# Fitting a minibinder to a GmrSD domain protein

How can a small helical protein cover a surface that is greasy in some places and polar in others? This site set tryptophan and proline rings among aspartates, amides and exposed backbone. Covering a ring can release water favorably, but covering a polar group carries a cost unless the binder replaces the hydrogen bonds that water supplied.

The target was a GmrSD restriction endonucleases C-terminal domain-containing protein, and the binder had 66 residues. All structures and changes in binding described here were computed, not measured.

Target sequence: MKFTVFAASLLSACAVTAAPAPKPDPVAEPAPLPSPSGIPTAAAAKTQLAALTVKASASGDDYDRDLFPTWITISGTCDTREFVLKRDATSITVDSSCKATAGKWTSPYDGASWTDASDLDIDHMVPLKNAWISGANEWTTDKRQQYANDIVRPQLWAVTDNVNQSKGDRSPDAWKPPLSSFYCVYARAWIQVKSYWDLSITSAEKTALTSMLATC

Starting binder: QLSEEEKLEIILRAMLARLRELIAALDKEGAKKEYLAIILFAYKNPFEGSFELMQQAMAAYTEYLQ

This is the structural model for those sequences.
Amino acid sequence: MKFTVFAASLLSACAVTAAPAPKPDPVAEPAPLPSPSGIPTAAAAKTQLAALTVKASASGDDYDRDLFPTWITISGTCDTREFVLKRDATSITVDSSCKATAGKWTSPYDGASWTDASDLDIDHMVPLKNAWISGANEWTTDKRQQYANDIVRPQLWAVTDNVNQSKGDRSPDAWKPPLSSFYCVYARAWIQVKSYWDLSITSAEKTALTSMLATC
Amino acid sequence: QLSEEEKLEIILRAMLARLRELIAALDKEGAKKEYLAIILFAYKNPFEGSFELMQQAMAAYTEYLQ
């Protein structure tokens, strides 16, 4: 017991200081995080980006979040939110209603880890309003519901609540995640969602996505 | 006279300093609240260097969570 106190000898090991100004130790590389399926390669995303229709956004004056029904039952008692929380957890406990009662999530937007599901939002990476002004205003409610509950494309992400709040409805020209190492994946996922759902982008959005893909 | 951006930088640097104090004190709830406030403040009030200050808060807080 008292023998471990002599670990004070570790102070002498720190004296090897050939390096320049001290830096914080790099954060240990975490285990690969669970993520949505369908994220294209950088090369495929570049091709998809070049094929997207570029045009000005439609008016958002008639947008209402309720035009995109969420959350629907996906399987048994699990709705879309609970499905994504289970998918993105590194560990999880659910109750008989499929509610996450305990778990661990690491938000890819900021790298923060949480153990309470209430600290996480399920983000539509391409926000519902962005979809509305990019072509979804012409869809049926059924198609908008499919978009809002899409678990097959990389649209739905469990992320830090306040980071998602700071993003709002913004596109990549107006907002980027705090974790810059995520830019490559963020852009590839955004492009895939736009490509699959045949949604347009603005020229500013295309410029920002091109820049983020360059980090790959 | 301080510009609006200079005032915002002073505030954000004070928030970052407070976050580091809360981390050093092992005040988990205080550190969480301050980190989340820094995120919202930095995105709401952009200025040259604000994103880098936010990333410093993110690095400090995520290291603390380890």

The binder met the target through its second and third helices. Its K32, L36 and Y61 gathered around target W114, while its Y43, F51, M54 and M58 surrounded target P178. Each step mutated the incumbent, meaning the best design so far, and mutations were carried forward only when they improved the prediction.

## 1. Y61R

With Y61R, binding to the target was predicted to be far poorer. The tyrosine on helix 3 had rested against target W114. Arginine instead touched target A112 and reached D110, forming a salt bridge and a hydrogen bond to its backbone. Meanwhile, binder T62 lost target G111 and A112, and binder L65 lost A112. The new polar bonds apparently could not pay for the missing packing.

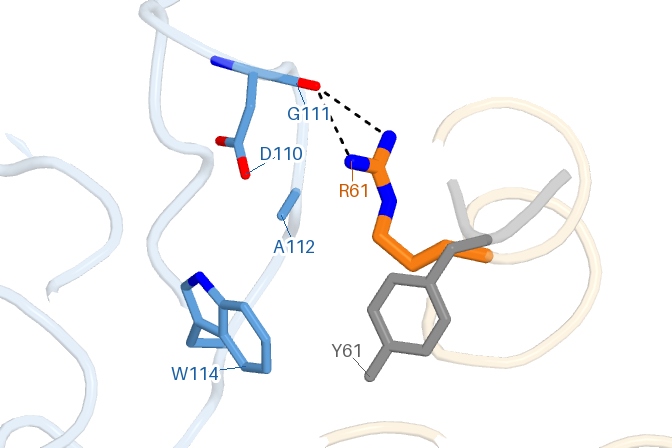
Y61R near target D110, A112 and W114, with the old side chain gray, the new one orange and target residues blue. Throughout, dashed lines are the polar contacts of just the one model drawn; the discussion ignores those that don't recur across predictions.

## 2. M58I

Put simply, M58I made the modelled binder stick less tightly. Methionine on helix 3 had spanned target D110, P178 and L179, whereas the shorter, branched isoleucine reached only P178. The backbone hydrogen bond between binder L36 and target N162 also disappeared, as did the contact of binder T62 with target A112. Isoleucine may therefore have disturbed how both helices sat.

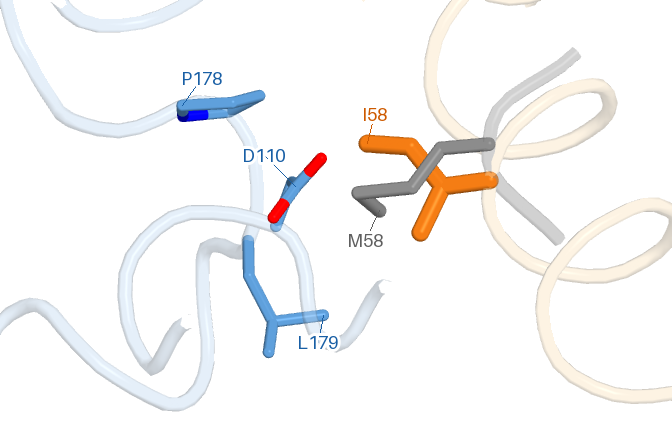
M58I beside target D110, P178 and L179.

## 3. L40A

The binder bearing L40A underperformed the incumbent in predicted binding. Leucine on helix 2 had lain across target N162, Q165 and S166, but alanine only grazed S166. Even polar residues offer surface to pack against, and a methyl group was probably too small to cover it.

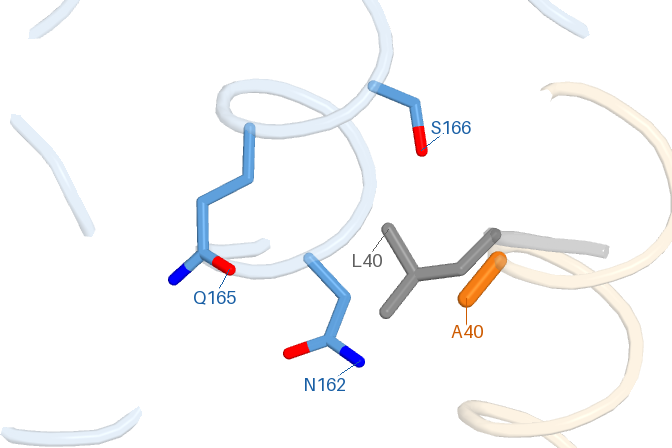
L40A next to target N162, Q165 and S166.

## 4. F51W

After F51W, computed binding to the target was greatly reduced. Phenylalanine on helix 3 had leaned on target P178, and tryptophan kept that contact while adding K176. Elsewhere, binder L36 lost its backbone hydrogen bond to target N162, and binder T62 parted from target A112. The larger ring may have gained local contact at the expense of the overall fit.

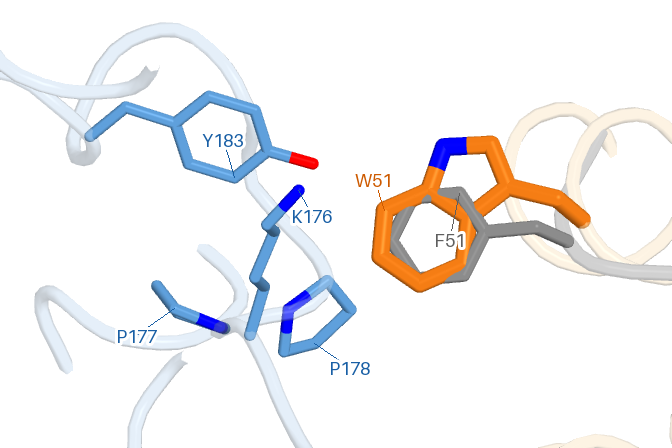
F51W with target K176, P177, P178 and Y183.

## 5. L36Q

L36Q on the binder sent predicted binding sharply down against the incumbent. Leucine on helix 2 had nestled against target W114 and N162. Glutamine retained the packing and backbone hydrogen bond with N162, but it left W114 and the binder shifted. Its polar amide seems to have been a poor substitute for hydrocarbon beside the tryptophan ring.

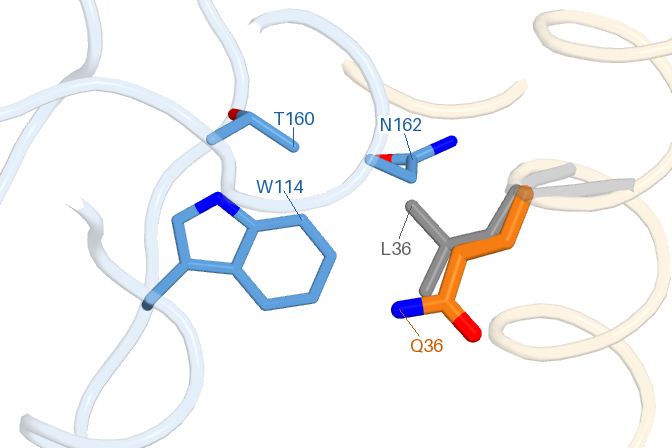
L36Q among target W114, T160 and N162.

## 6. I39Y, M58F and Q66N

Per the model, I39Y, M58F and Q66N together probably lowered affinity a great deal. Binder I39 on helix 2 had touched target V163, binder M58 had covered target D110, P178 and L179, and the binder's terminal Q66 had no stable partner. The variant could not be placed reliably on the target. Crowding by the new aromatic rings was plausible, but no single mutation could be blamed.

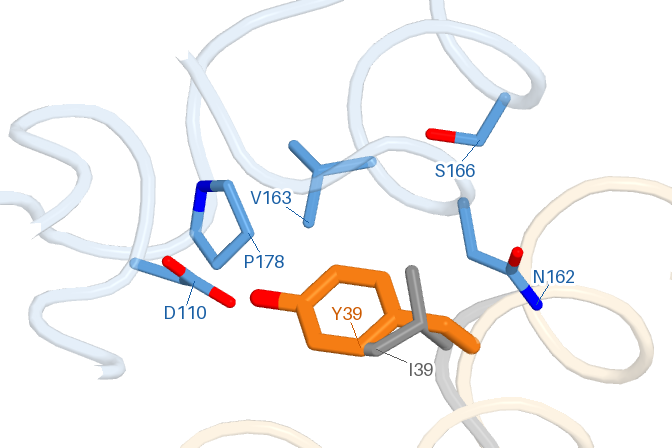
I39Y, with the variant superimposed on the earlier pose, near target N162, V163 and S166.

## 7. Q66I

With Q66I alone, binding was expected to be much poorer. The glutamine at the binder's tip had made no lasting target contact, yet replacing it with hydrophobic isoleucine left the binder's placement uncertain. The contacts did not explain this result.

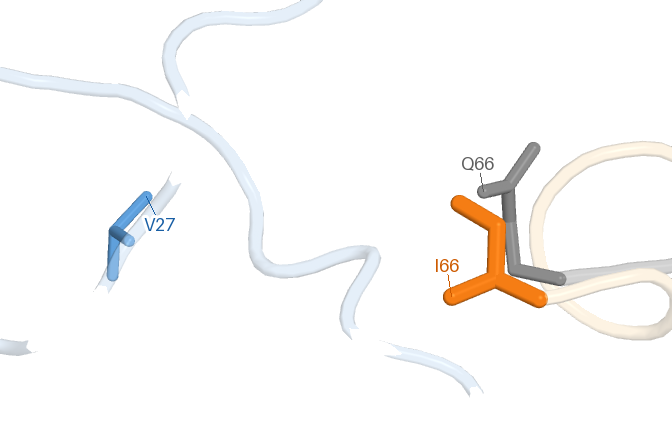
Q66I shown with target V27.

## 8. L40R, Y43R and Q55N

In short, L40R, Y43R and Q55N were predicted to make the binder hold far less tightly. Binder L40 had covered target N162, Q165 and S166, and binder Y43 had fitted against target S166, W175 and P178. Y43 and the binder's Q55 had also hydrogen-bonded to the target backbone, at K176 and P178 respectively.

No dependable arrangement emerged for the variant. Putting charges into packed positions and shortening the amide side chain could each have hurt, but their effects were not separated.

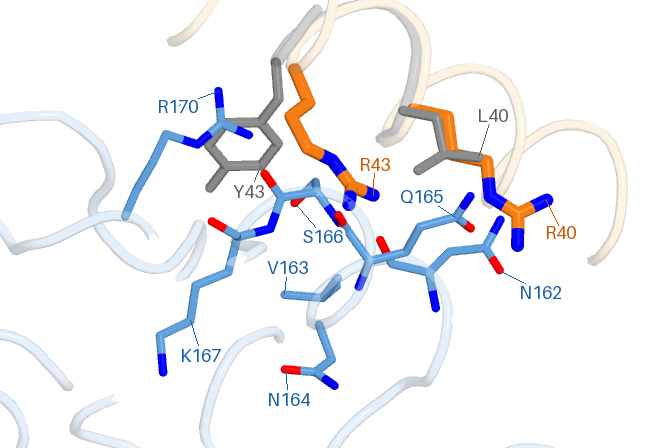
Y43R and L40R, with the variant overlaid on the earlier pose, near target N162, Q165, S166 and R170.

## 9. L36K

The binder bearing L36K outperformed the incumbent in modelled binding. Lysine preserved leucine's packing against target W114 and N162, along with the backbone hydrogen bond to N162, and added salt bridges to target D119 and D161. Binder Y35 also gained contact with W114, although binder T62 lost target A112.

Lysine has a hydrocarbon stem and a positive tip, so it could plausibly serve both the ring and the nearby acids, where glutamine had engaged neither. The L36K variant replaced the starting design as the incumbent.

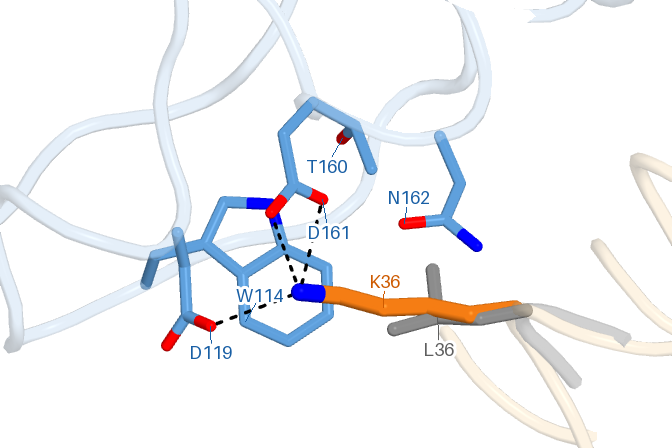
L36K among target W114, D119, D161 and N162.

## 10. E63K

After E63K, predicted binding was essentially unchanged. Neither glutamate nor lysine at this helix 3 position engaged the target consistently, which probably explained why reversing the charge mattered so little. Binder T62 regained target A112 without evident benefit, and the mutation was not kept.

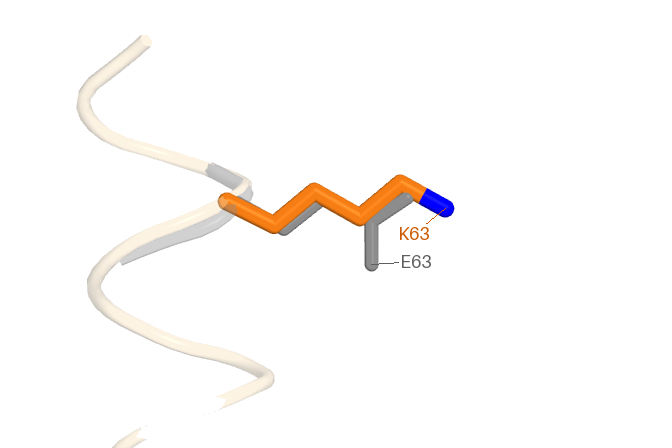
E63K, with the old binder superimposed on the new pose and no target residue close enough to draw.

## 11. L26G

L26G on the binder left computed binding about level with the incumbent. This loop position had no persistent target contact before or after, so its side chain appeared dispensable for the interface. The incumbent kept its leucine.

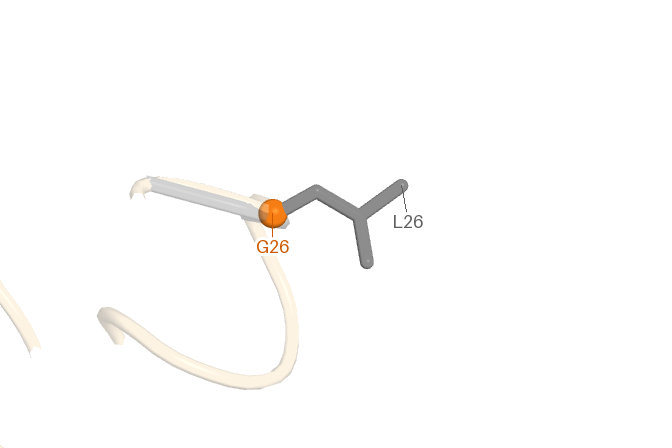
L26G, with no target residue near enough to show.

## 12. M58V

Per the model, M58V probably boosted affinity for the target. Valine kept methionine's contact with target D110 but gave up P178 and L179, so the contacts alone did not explain the gain.

Isoleucine, also branched and only one carbon larger, had kept P178 instead and fared worse. A compact group beside D110 may have fitted more comfortably, but isoleucine had been tried before L36K, so the comparison was imperfect. M58V joined L36K in the incumbent.

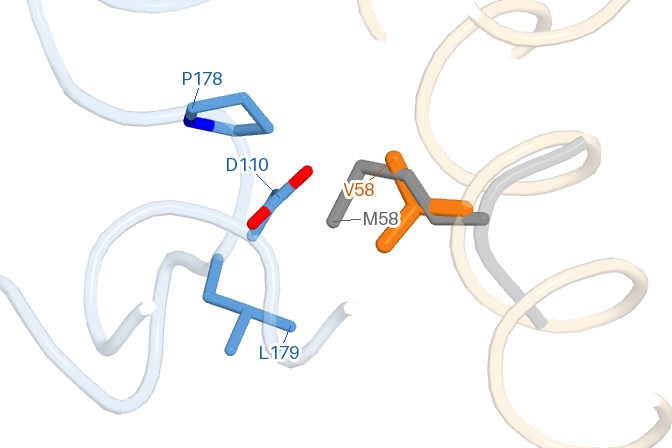
M58V beside target D110, P178 and L179.

## 13. Y35H, K36H and L40H

With Y35H, K36H and L40H all made on helix 2, the prediction was for far poorer binding. Binder Y35 had hydrogen-bonded to target D110 and touched W114. Its neighbor K36 had bridged target D119 and D161, and binder L40 had covered the target helix around Q165. The variant had no trustworthy position on the target. Histidine is mostly uncharged at neutral pH and probably could not reproduce those interactions, though each mutation's share remained unknown.

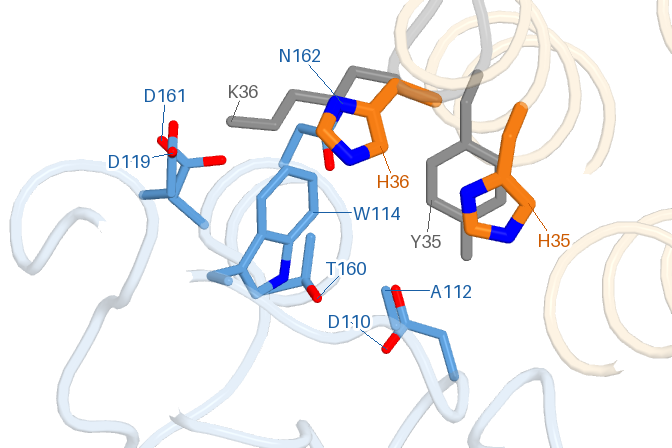
K36H and Y35H with target D110, W114, D119 and D161.

## 14. K36R, Y43R and F51R

Put simply, K36R, Y43R and F51R made the binder stick far less tightly in the model. It adopted a different pose, in which none of the arginines held a stable target contact. Position 36 lost its packing and its salt bridges to target D119 and D161, and the aromatic cover over target P178 was gone. Removing those rings was a plausible cause, and this step could not show whether K36R alone was tolerable.

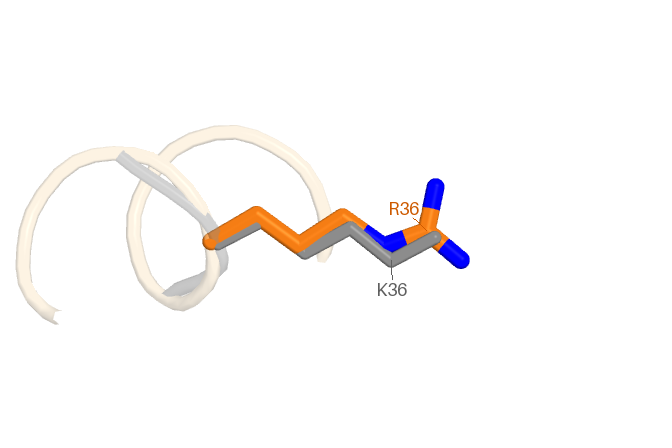
K36R, with the old binder overlaid on the new pose and no target residue close enough to draw.

## 15. L8A, I23M and L65Q

The binder bearing L8A, I23M and L65Q outperformed the incumbent in predicted binding. Positions 8 and 23 on helix 1 had no regular target contact in either design. On helix 3, L65 had rested against target A112 and S113, whereas glutamine stayed against S113 and hydrogen-bonded to its backbone. An amide suits exposed backbone, so that bond may have helped, but the gain belonged to the three mutations together. All were kept.

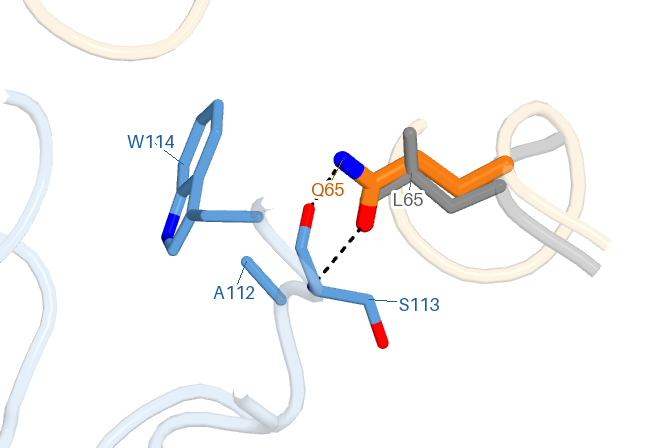
L65Q beside target A112, S113 and W114.

## What this target wants

The best design carried L8A, I23M, L36K, M58V and L65Q. It was predicted to bind far better than the start, with a confidently modelled interface.

Final binder: QLSEEEKAEIILRAMLARLRELMAALDKEGAKKEYKAIILFAYKNPFEGSFELMQQAVAAYTEYQQ

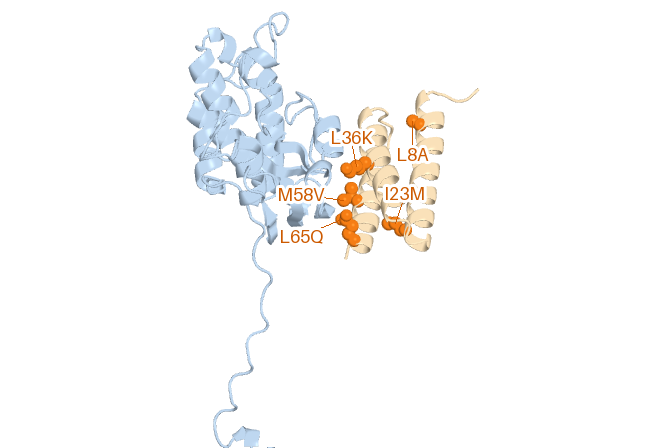
The final complex, with the target pale blue, the binder pale orange and side chains that differ from the start as orange spheres.

Around target W114, the predictions favored packing with positive charge close by. The binder supplied tyrosines at 35 and 61 and lysines at 32 and 36, with K36 touching the ring while reaching target D119 and D161.

Around target P178, they favored keeping the binder's aromatic Y43 and F51, supported by M54 and by Q55's hydrogen bond to the target backbone, although only position 51 was tested alone. Elsewhere on the binder, they preferred leucine to alanine at 40 and a compact valine at 58. Glutamine at 65 was compatible with the best design.

The predictions argued against giving up W114 contact from binder positions 36 or 61, enlarging F51 to tryptophan, and placing several arginines or histidines across the interface at once. They also disfavored isoleucine at 58 and, for no evident structural reason, at 66.